# Designing a helical minibinder against a Bacillaceae CBS domain-containing protein

This site posed a problem of mixed chemistry: a largely helical surface where leucines and alanines lay among acidic, basic and amide side chains. A binder had to cover the nonpolar patches without stranding the polar groups beside them.

The target was a CBS domain-containing protein from Bacillaceae, possibly one domain of it: MKTIEQVMTPDVTSCKLDDTLIDVAKQMRTHDIGSIPVCQQDQHLVGMITDRDLAVRGYGMDKPGTTKVKEVMTDHLVSAEPSMSVQEASELMAEHQIRRLPIVQNNKLVGIVALGDLALEDQSNLAAGHALEEISEPRELH

The starting binder had 64 residues: SYIDRALEELYYALLLAYYWYRYQRRKRRERGDEEGAEADERIIEILSRAIIIVREIIERRRRQ

Predicted structure:
């Protein structure tokens, strides 16, 4: 059984609670990503901030670009440990409707997993779903 | 490009739906709802096929 540790990206772009929305938007543009982990000292993960947060909770509430990340970030943190299985992680991400899952060990951000990376490791299950569809279709020859 | 971004968004939306239905199928089987789980199975099958197609389109465009 594959674990998150085997598929995660360990070089994680993060931001600070006191970074501004402009700072975060620039990081999102530079790295072509829609969500960034928010950390305190020693990479202590405290939240996530998304492009939706910027649009809805920032701009949509008339907050200036100098507003701090902590004022708009997602405060319901969803994270996993490196030992979680790929299947458990993919279901957790679907349950919470997130595309990127921060990975934490000893209260430190150690990696991140994108849903697409989990899907590549789950290739056999995708193939099984395709085969079941073929079995269920009516046969044209009797 | 804009179309490549749209394809990536479609891919991720399909993945989220696929894994959510797999989660729901598992929960339904655990509580004995086999009819609901079989309905989920059909949706999972459709989503998996769509995911494979979209992934192939994305990969083909990357090779150009």
């Amino acid at each position: 059984m594959k674990t998150i540790e085997q598929v995660m990206t360990p070089d994680v772009t993060s931001c600070k609670l006191d970074d501004t929305l402009i700072d975060v938007a620039k990081q999102m543009r530079t790295h072509d990503i829609g969500s960034i982990p928010v950390c305190q000292q020693d990479q202590h993960l405290v939240g996530m901030i998304t492009d939706r947060d910027l649009a809805v909770r920032g701009y949509g509430m008339d907050k200036p670009g100098t507003t701090k990340v902590k004022e708009v970030m997602t405060d319901h943190l969803v994270s996993a440990e490196p030992s979680m299985s790929v299947q458990e992680a993919s279901e957790l991400m679907a349950e919470h409707q997130i595309r990127r899952l921060p990975i934490v060990q000893n209260n430190k951000l150690v990696g991140i997993v994108a849903l697409g990376d989990l899907a590549l490791e789950d290739q056999s299950n995708l193939a099984a779903g395709h085969a079941l569809e073929e079995i269920s279709e009516p046969r044209e020859l009797h | 490009s804009y179309i490549d971004r749209a394809l990536e968004e479609l891919y991720y939306a399909l993945l989220l739906a696929y894994y959510w239905y797999r989660y729901q199928r598992r929960k339904r089987r655990e509580r004995g709802d086999e009819e609901g789980a079989e309905a989920d199975e059909r949706i999972i099958e459709i989503l998996s096929r769509a995911i494979i197609i979209v992934r192939e389109i994305i990969e083909r465009r990357r090779r150009q």

All structures and binding outcomes here were predicted, not measured.

Binder helix 1 supplied most of the starting interface, running from target R99 across L115 and A119 to E91, while helix 2 lay against target L126 and H130. Every mutation was made in the binder, and each mutant was built on and compared with the best design so far, the incumbent.

## Y to L at position 11, S to E at position 48

With L11 and E48, the mutant scored below the incumbent. Y11 on helix 1 had grazed target G116 and A119, and S48 on helix 2 had rested against target L126. The mutant could not be placed reliably, so its contacts were unknown. A charge beside that leucine may have been unwelcome.

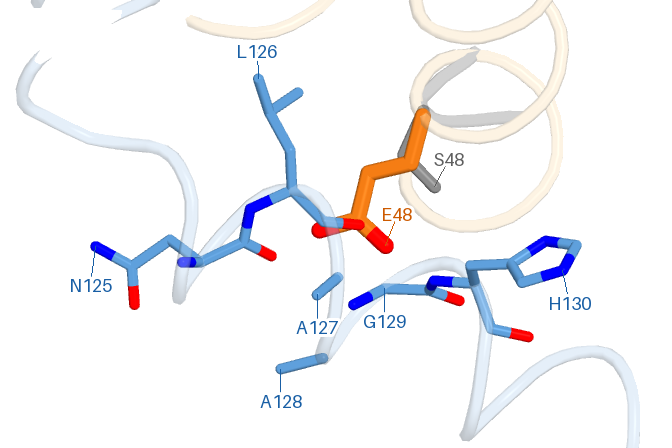
S to E at position 48, laid onto the incumbent's pose near target L126 and H130, with the old side chain gray, the new one orange and target residues blue. These views use one predicted model apiece and draw its polar contacts as dashes; the text goes by what most predictions agree on, which may be fewer bonds.

## Y to Q at position 11, L to V at position 16

Introducing Q11 and V16 weakened the modelled interaction. Binder L16 had lain against target Q97 and L115, which a shorter valine might struggle to reach. The binding mode became uncertain, and the two mutations could not be judged separately.

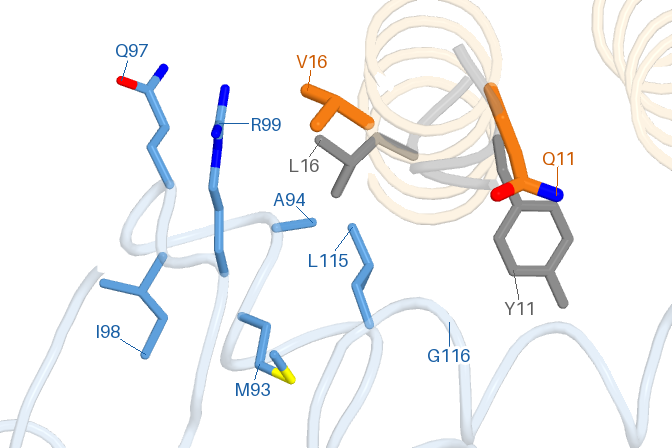
L to V at position 16 and Y to Q at position 11, with target Q97, L115 and G116.

## E to Y at position 41, I to M at position 51

The helix 2 pair Y41 and M51 brought a predicted loss. E41 had lacked a consistent target partner, whereas I51 had touched target L126. Flexible methionine may have held that contact less well, but there was no dependable complex to inspect.

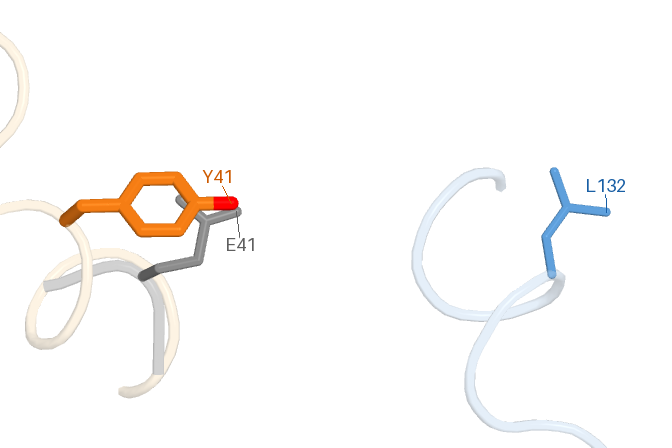
E to Y at position 41, with target L132.

## E to Q at position 9, L to A at position 15

The mutant carrying Q9 and A15 underperformed in silico, and its position on the target was unresolved. Binder E9 had formed a salt bridge with target R99, and L15 had covered target L115 and A119. Removing either the charge or the nonpolar bulk could have been costly.

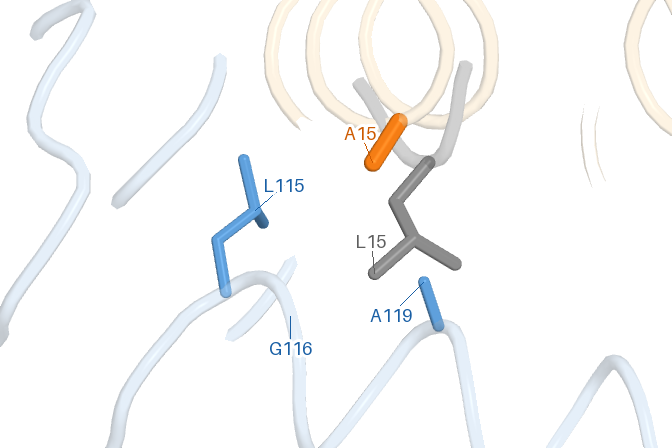
L to A at position 15, with target L115, G116 and A119.

## L to I at position 15, Y to F at position 18

With I15 and F18, the binder was less likely to bind, by the model. Isoleucine moved the side-chain branch closer to the backbone opposite target L115 and A119, and phenylalanine removed the hydroxyl from a ring that had met target L126. Without a trustworthy placement, the cost of these conservative mutations went unexplained.

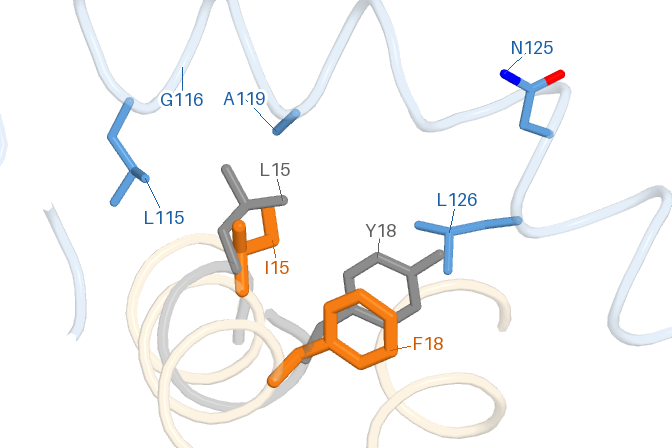
L to I at position 15 and Y to F at position 18, with target L115, A119 and L126.

## Y to H at position 19, R to K at position 26

Combining H19 and K26 caused a large predicted loss and left the docking uncertain. Binder Y19 had contacted target S90 and L115 while hydrogen bonding to D122, and R26 had paired with target E91. Lysine kept the charge, but both replacements were shorter and may have fallen short of their partners.

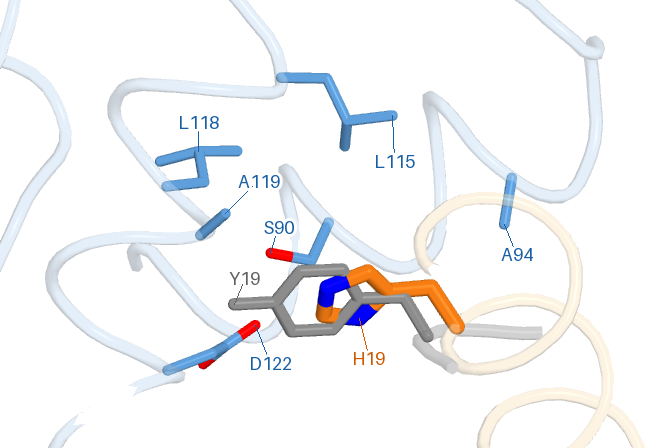
Y to H at position 19, with target S90, L115 and D122.

## A to R at position 13, R to Y at position 26

The R13 and Y26 mutant scored below the incumbent. A13 had just brushed target R99, so arginine there risked repulsion, while tyrosine could not reproduce the salt bridge from binder R26 to target E91. Both explanations remained inferences, as no convincing arrangement emerged.

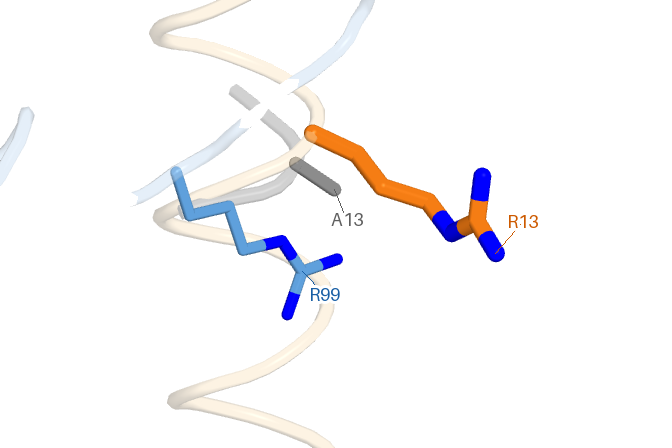
A to R at position 13, with target R99.

## Y to H at position 11, L to F at position 16

The modelled interaction got weaker with H11 and F16. Histidine shrank the ring near target G116 and A119, and phenylalanine put a rigid ring where leucine had fitted against target Q97 and L115. Crowding was possible, though the predicted complex was too uncertain to show it.

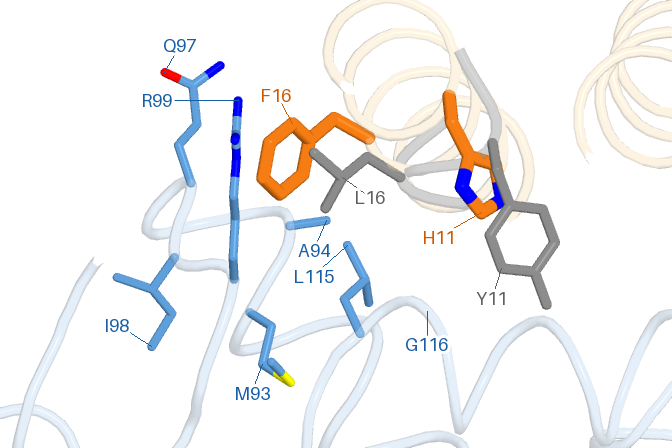
L to F at position 16 and Y to H at position 11, with target Q97, L115 and G116.

## Y to W at position 11

On its own, W11 scored about level with the incumbent, which was retained. The larger ring settled against target G116, where tyrosine had only grazed. However, binder Y12 lost contact with G116 and binder I51 with target L126, so the changes may have cancelled out.

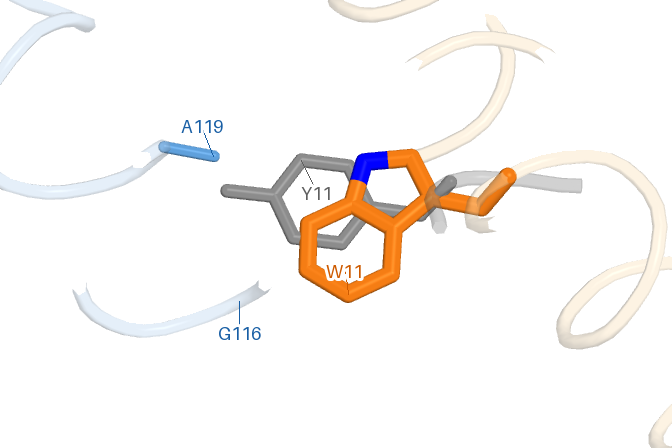
Y to W at position 11, with target G116 and A119.

## Y to H at position 11, Y to F at position 12

Pairing H11 with F12 made the binder far less likely to bind, by the model. Y12 had lain across target R99, L115 and G116. Phenylalanine kept the ring but removed a polar group near the arginine, which may have mattered. No reliable structure resulted, and H11 could also have contributed.

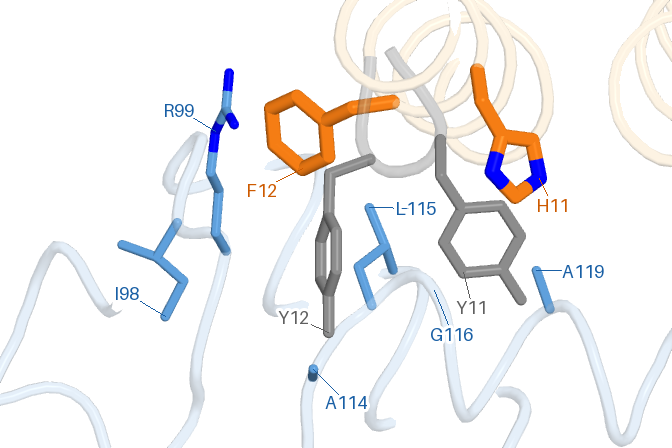
Y to F at position 12 and Y to H at position 11, with target R99, L115 and G116.

## Y to E at position 12, A to E at position 13

Installing E12 and E13 produced a predicted gain, and this mutant became the incumbent. Both glutamates formed salt bridges with target R99, although position 12 gave up its contacts with target L115 and G116. Elsewhere, binder R5 paired with target D32, binder L16 reached R99, and binder Y19 hydrogen bonded to the backbone of target L118.

Arginine's broad guanidinium group can engage several carboxylates, so charge complementarity was the likely benefit. Neither glutamate was tested alone.

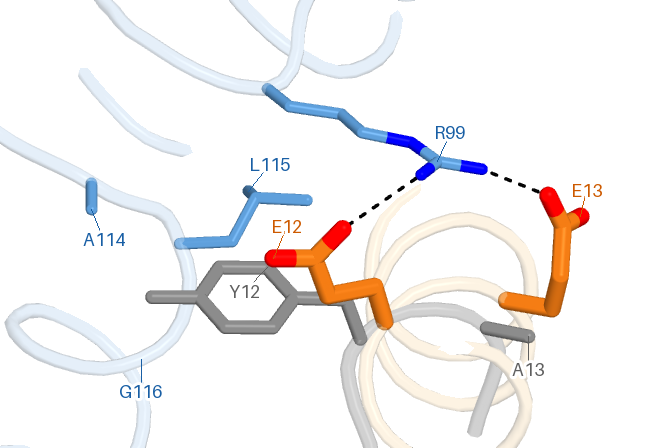
Y to E at position 12 and A to E at position 13, with target R99, L115 and G116.

## Y to W at position 11, Y to K at position 23

The mutant with W11 and K23 outperformed the incumbent in silico and replaced it. W11 lay against both target G116 and A119. Binder Y23 had rested on target E91 and E95; lysine kept the E91 contact and added a salt bridge to E95. Binder E12 gained contact with target L115, while binder L16 and R26 lost their packing against target R99 and E91, respectively.

A cation plausibly suited this acidic patch better than a ring. W11 had been neutral alone, but in a different background, so the credit remained shared.

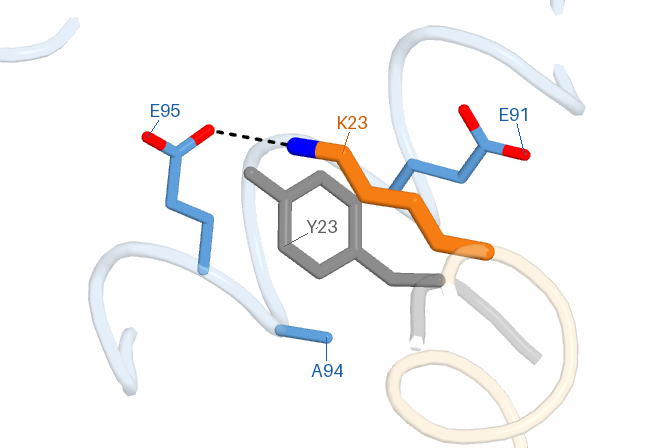
Y to K at position 23, with target E91, A94 and E95.

## R to E at position 22

Reversing the charge at position 22 weakened the modelled interaction. Binder R22 had formed a salt bridge with target D122, whereas E22 found no lasting partner. The binder shifted, losing the hydrogen bond from its Y19 to the target L118 backbone and the contact between its I52 and target H130. Repulsion from D122 was a likely cause.

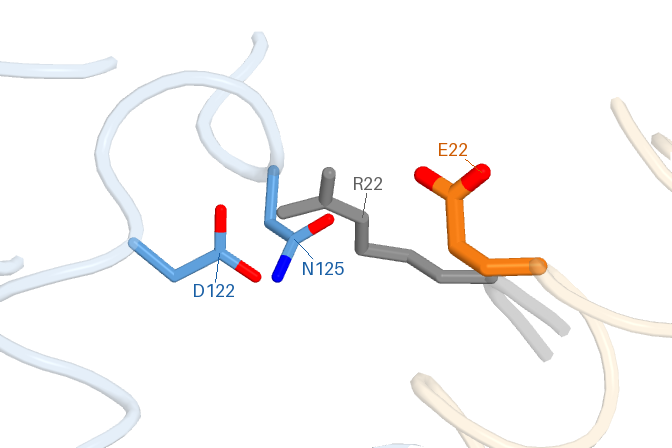
R to E at position 22, with target D122 and N125.

## L to W at position 15

W15 delivered a predicted gain and was carried forward. Leucine had touched target L115 and A119. Tryptophan left L115 but spread across A119, D122, Q123 and L126, and hydrogen bonded to Q123. Binder W11 traded target G116 for L120 and Q123, also hydrogen bonding to the latter.

Indole offers a broad nonpolar face and an NH donor, which apparently suited this mixed surface. The gain came despite losing the bond from binder Y19 to the target L118 backbone and the salt bridge from binder R22 to target D122. That bridge was therefore dispensable here, supporting repulsion as the earlier trouble with E22.

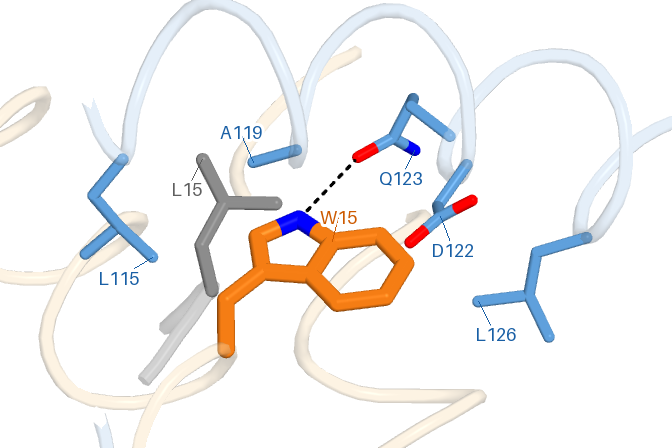
L to W at position 15, with target A119, D122, Q123 and L126.

## L to F at position 16, I to L at position 52

With F16 and L52, the mutant scored far below the incumbent. F16 kept leucine's contacts with target A94 and L115 and added M93, Q97, I98 and R99. On helix 2, L52 added target A127 to L126 and H130.

Meanwhile, binder W11 left target Q123 and returned to G116, W15 lost its hydrogen bond to Q123, and E13 stopped packing against target R99. The wider contacts may have come at the price of unseating these residues, though neither mutation was isolated.

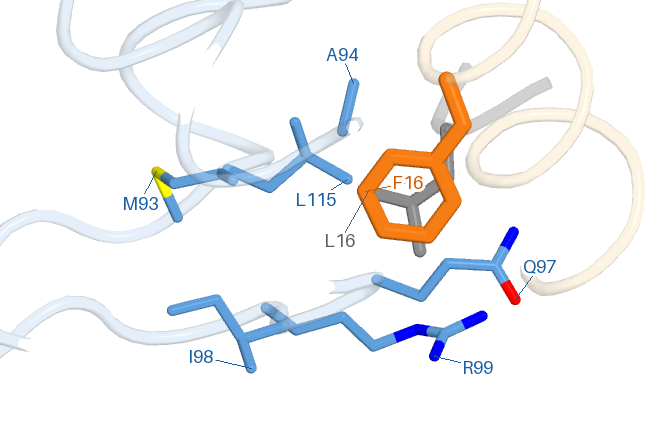
L to F at position 16, with target M93, A94, Q97, I98, R99 and L115.

## E to Q at position 13, W to Y at position 15

Substituting Q13 and Y15 led to a large predicted loss. Neutral Q13 lost the salt bridge and only skimmed target R99. Y15 retained target A119 and D122 but reached neither Q123 nor L126. Binder W11 also let go of Q123, and binder Y19 gained target E91 while losing L115. Both the missing charge and the smaller ring probably mattered, in unknown proportions.

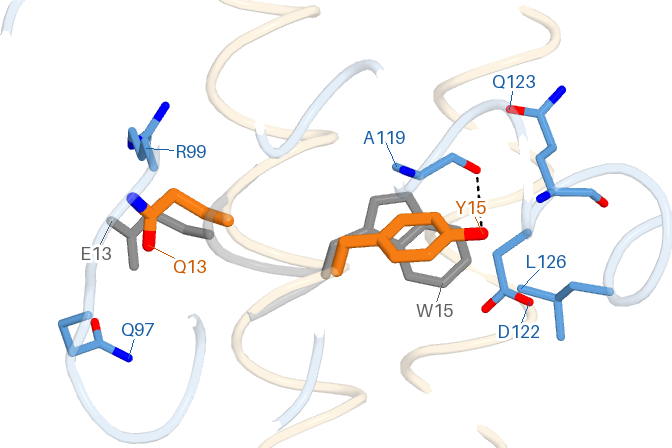
W to Y at position 15 and E to Q at position 13, with target R99, A119, Q123 and L126.

## E to A at position 9, Y to F at position 19

The modelled interaction became much weaker with A9 and F19. Binder E9 had by then only brushed target R99, and alanine made no consistent contact. F19 still met target S90 and L115 but lacked the hydroxyl that had bonded to D122. Binder W11 also lost target L120 and Q123. The hydroxyl may have helped position the helix, although E9 could have contributed through longer-range attraction.

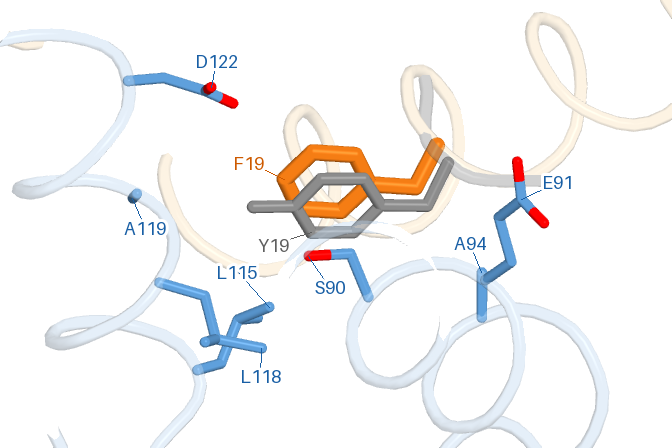
Y to F at position 19, with target S90, L115 and D122.

## The final design

The best design was the mutant that introduced W15, with W11, E12, E13 and K23 inherited from earlier incumbents. It far outperformed the start in silico, and its interface was predicted with confidence.

Final sequence: SYIDRALEELWEELWLAYYWYRKQRRKRRERGDEEGAEADERIIEILSRAIIIVREIIERRRRQ

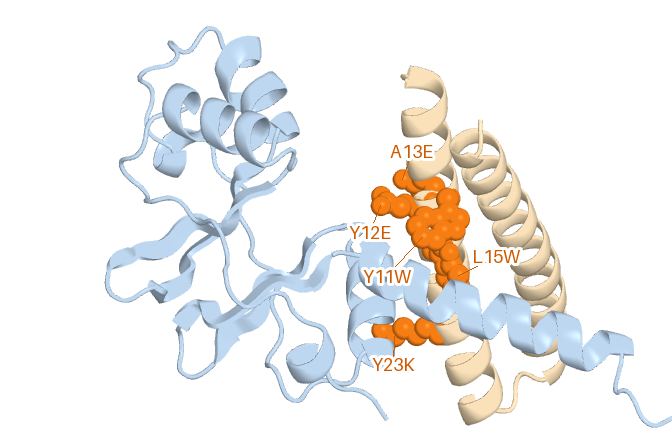
The final complex, with the target pale blue, the binder pale orange and side chains that differ from the start as orange spheres.

## What the target wanted from a binder

The predictions favored matched charges flanking an aromatic centre on helix 1. Glutamates at binder positions 12 and 13 engaged target R99, while binder K23 and R26 paired with target E95 and E91. Between them, tryptophans at 11 and 15 covered the surface around target A119 and hydrogen bonded to Q123, with W15 the only gain traced to a single mutation.

Binder Y19 supplied a ring for target L115 and a hydroxyl for D122, and L16 offered moderate nonpolar bulk beside target A94 and L115. Binder W20 also covered A94, while Y18, S48, I51 and I52 gathered around target L126.

The predictions disfavored an acid at position 22. On the less direct evidence of paired mutations, they also argued against arginine or glutamine at 13, small or beta-branched residues at 15, valine or phenylalanine at 16, and losing the hydroxyl at 19. Extra contacts were no guarantee of a predicted gain, particularly when the hold on target Q123 slipped.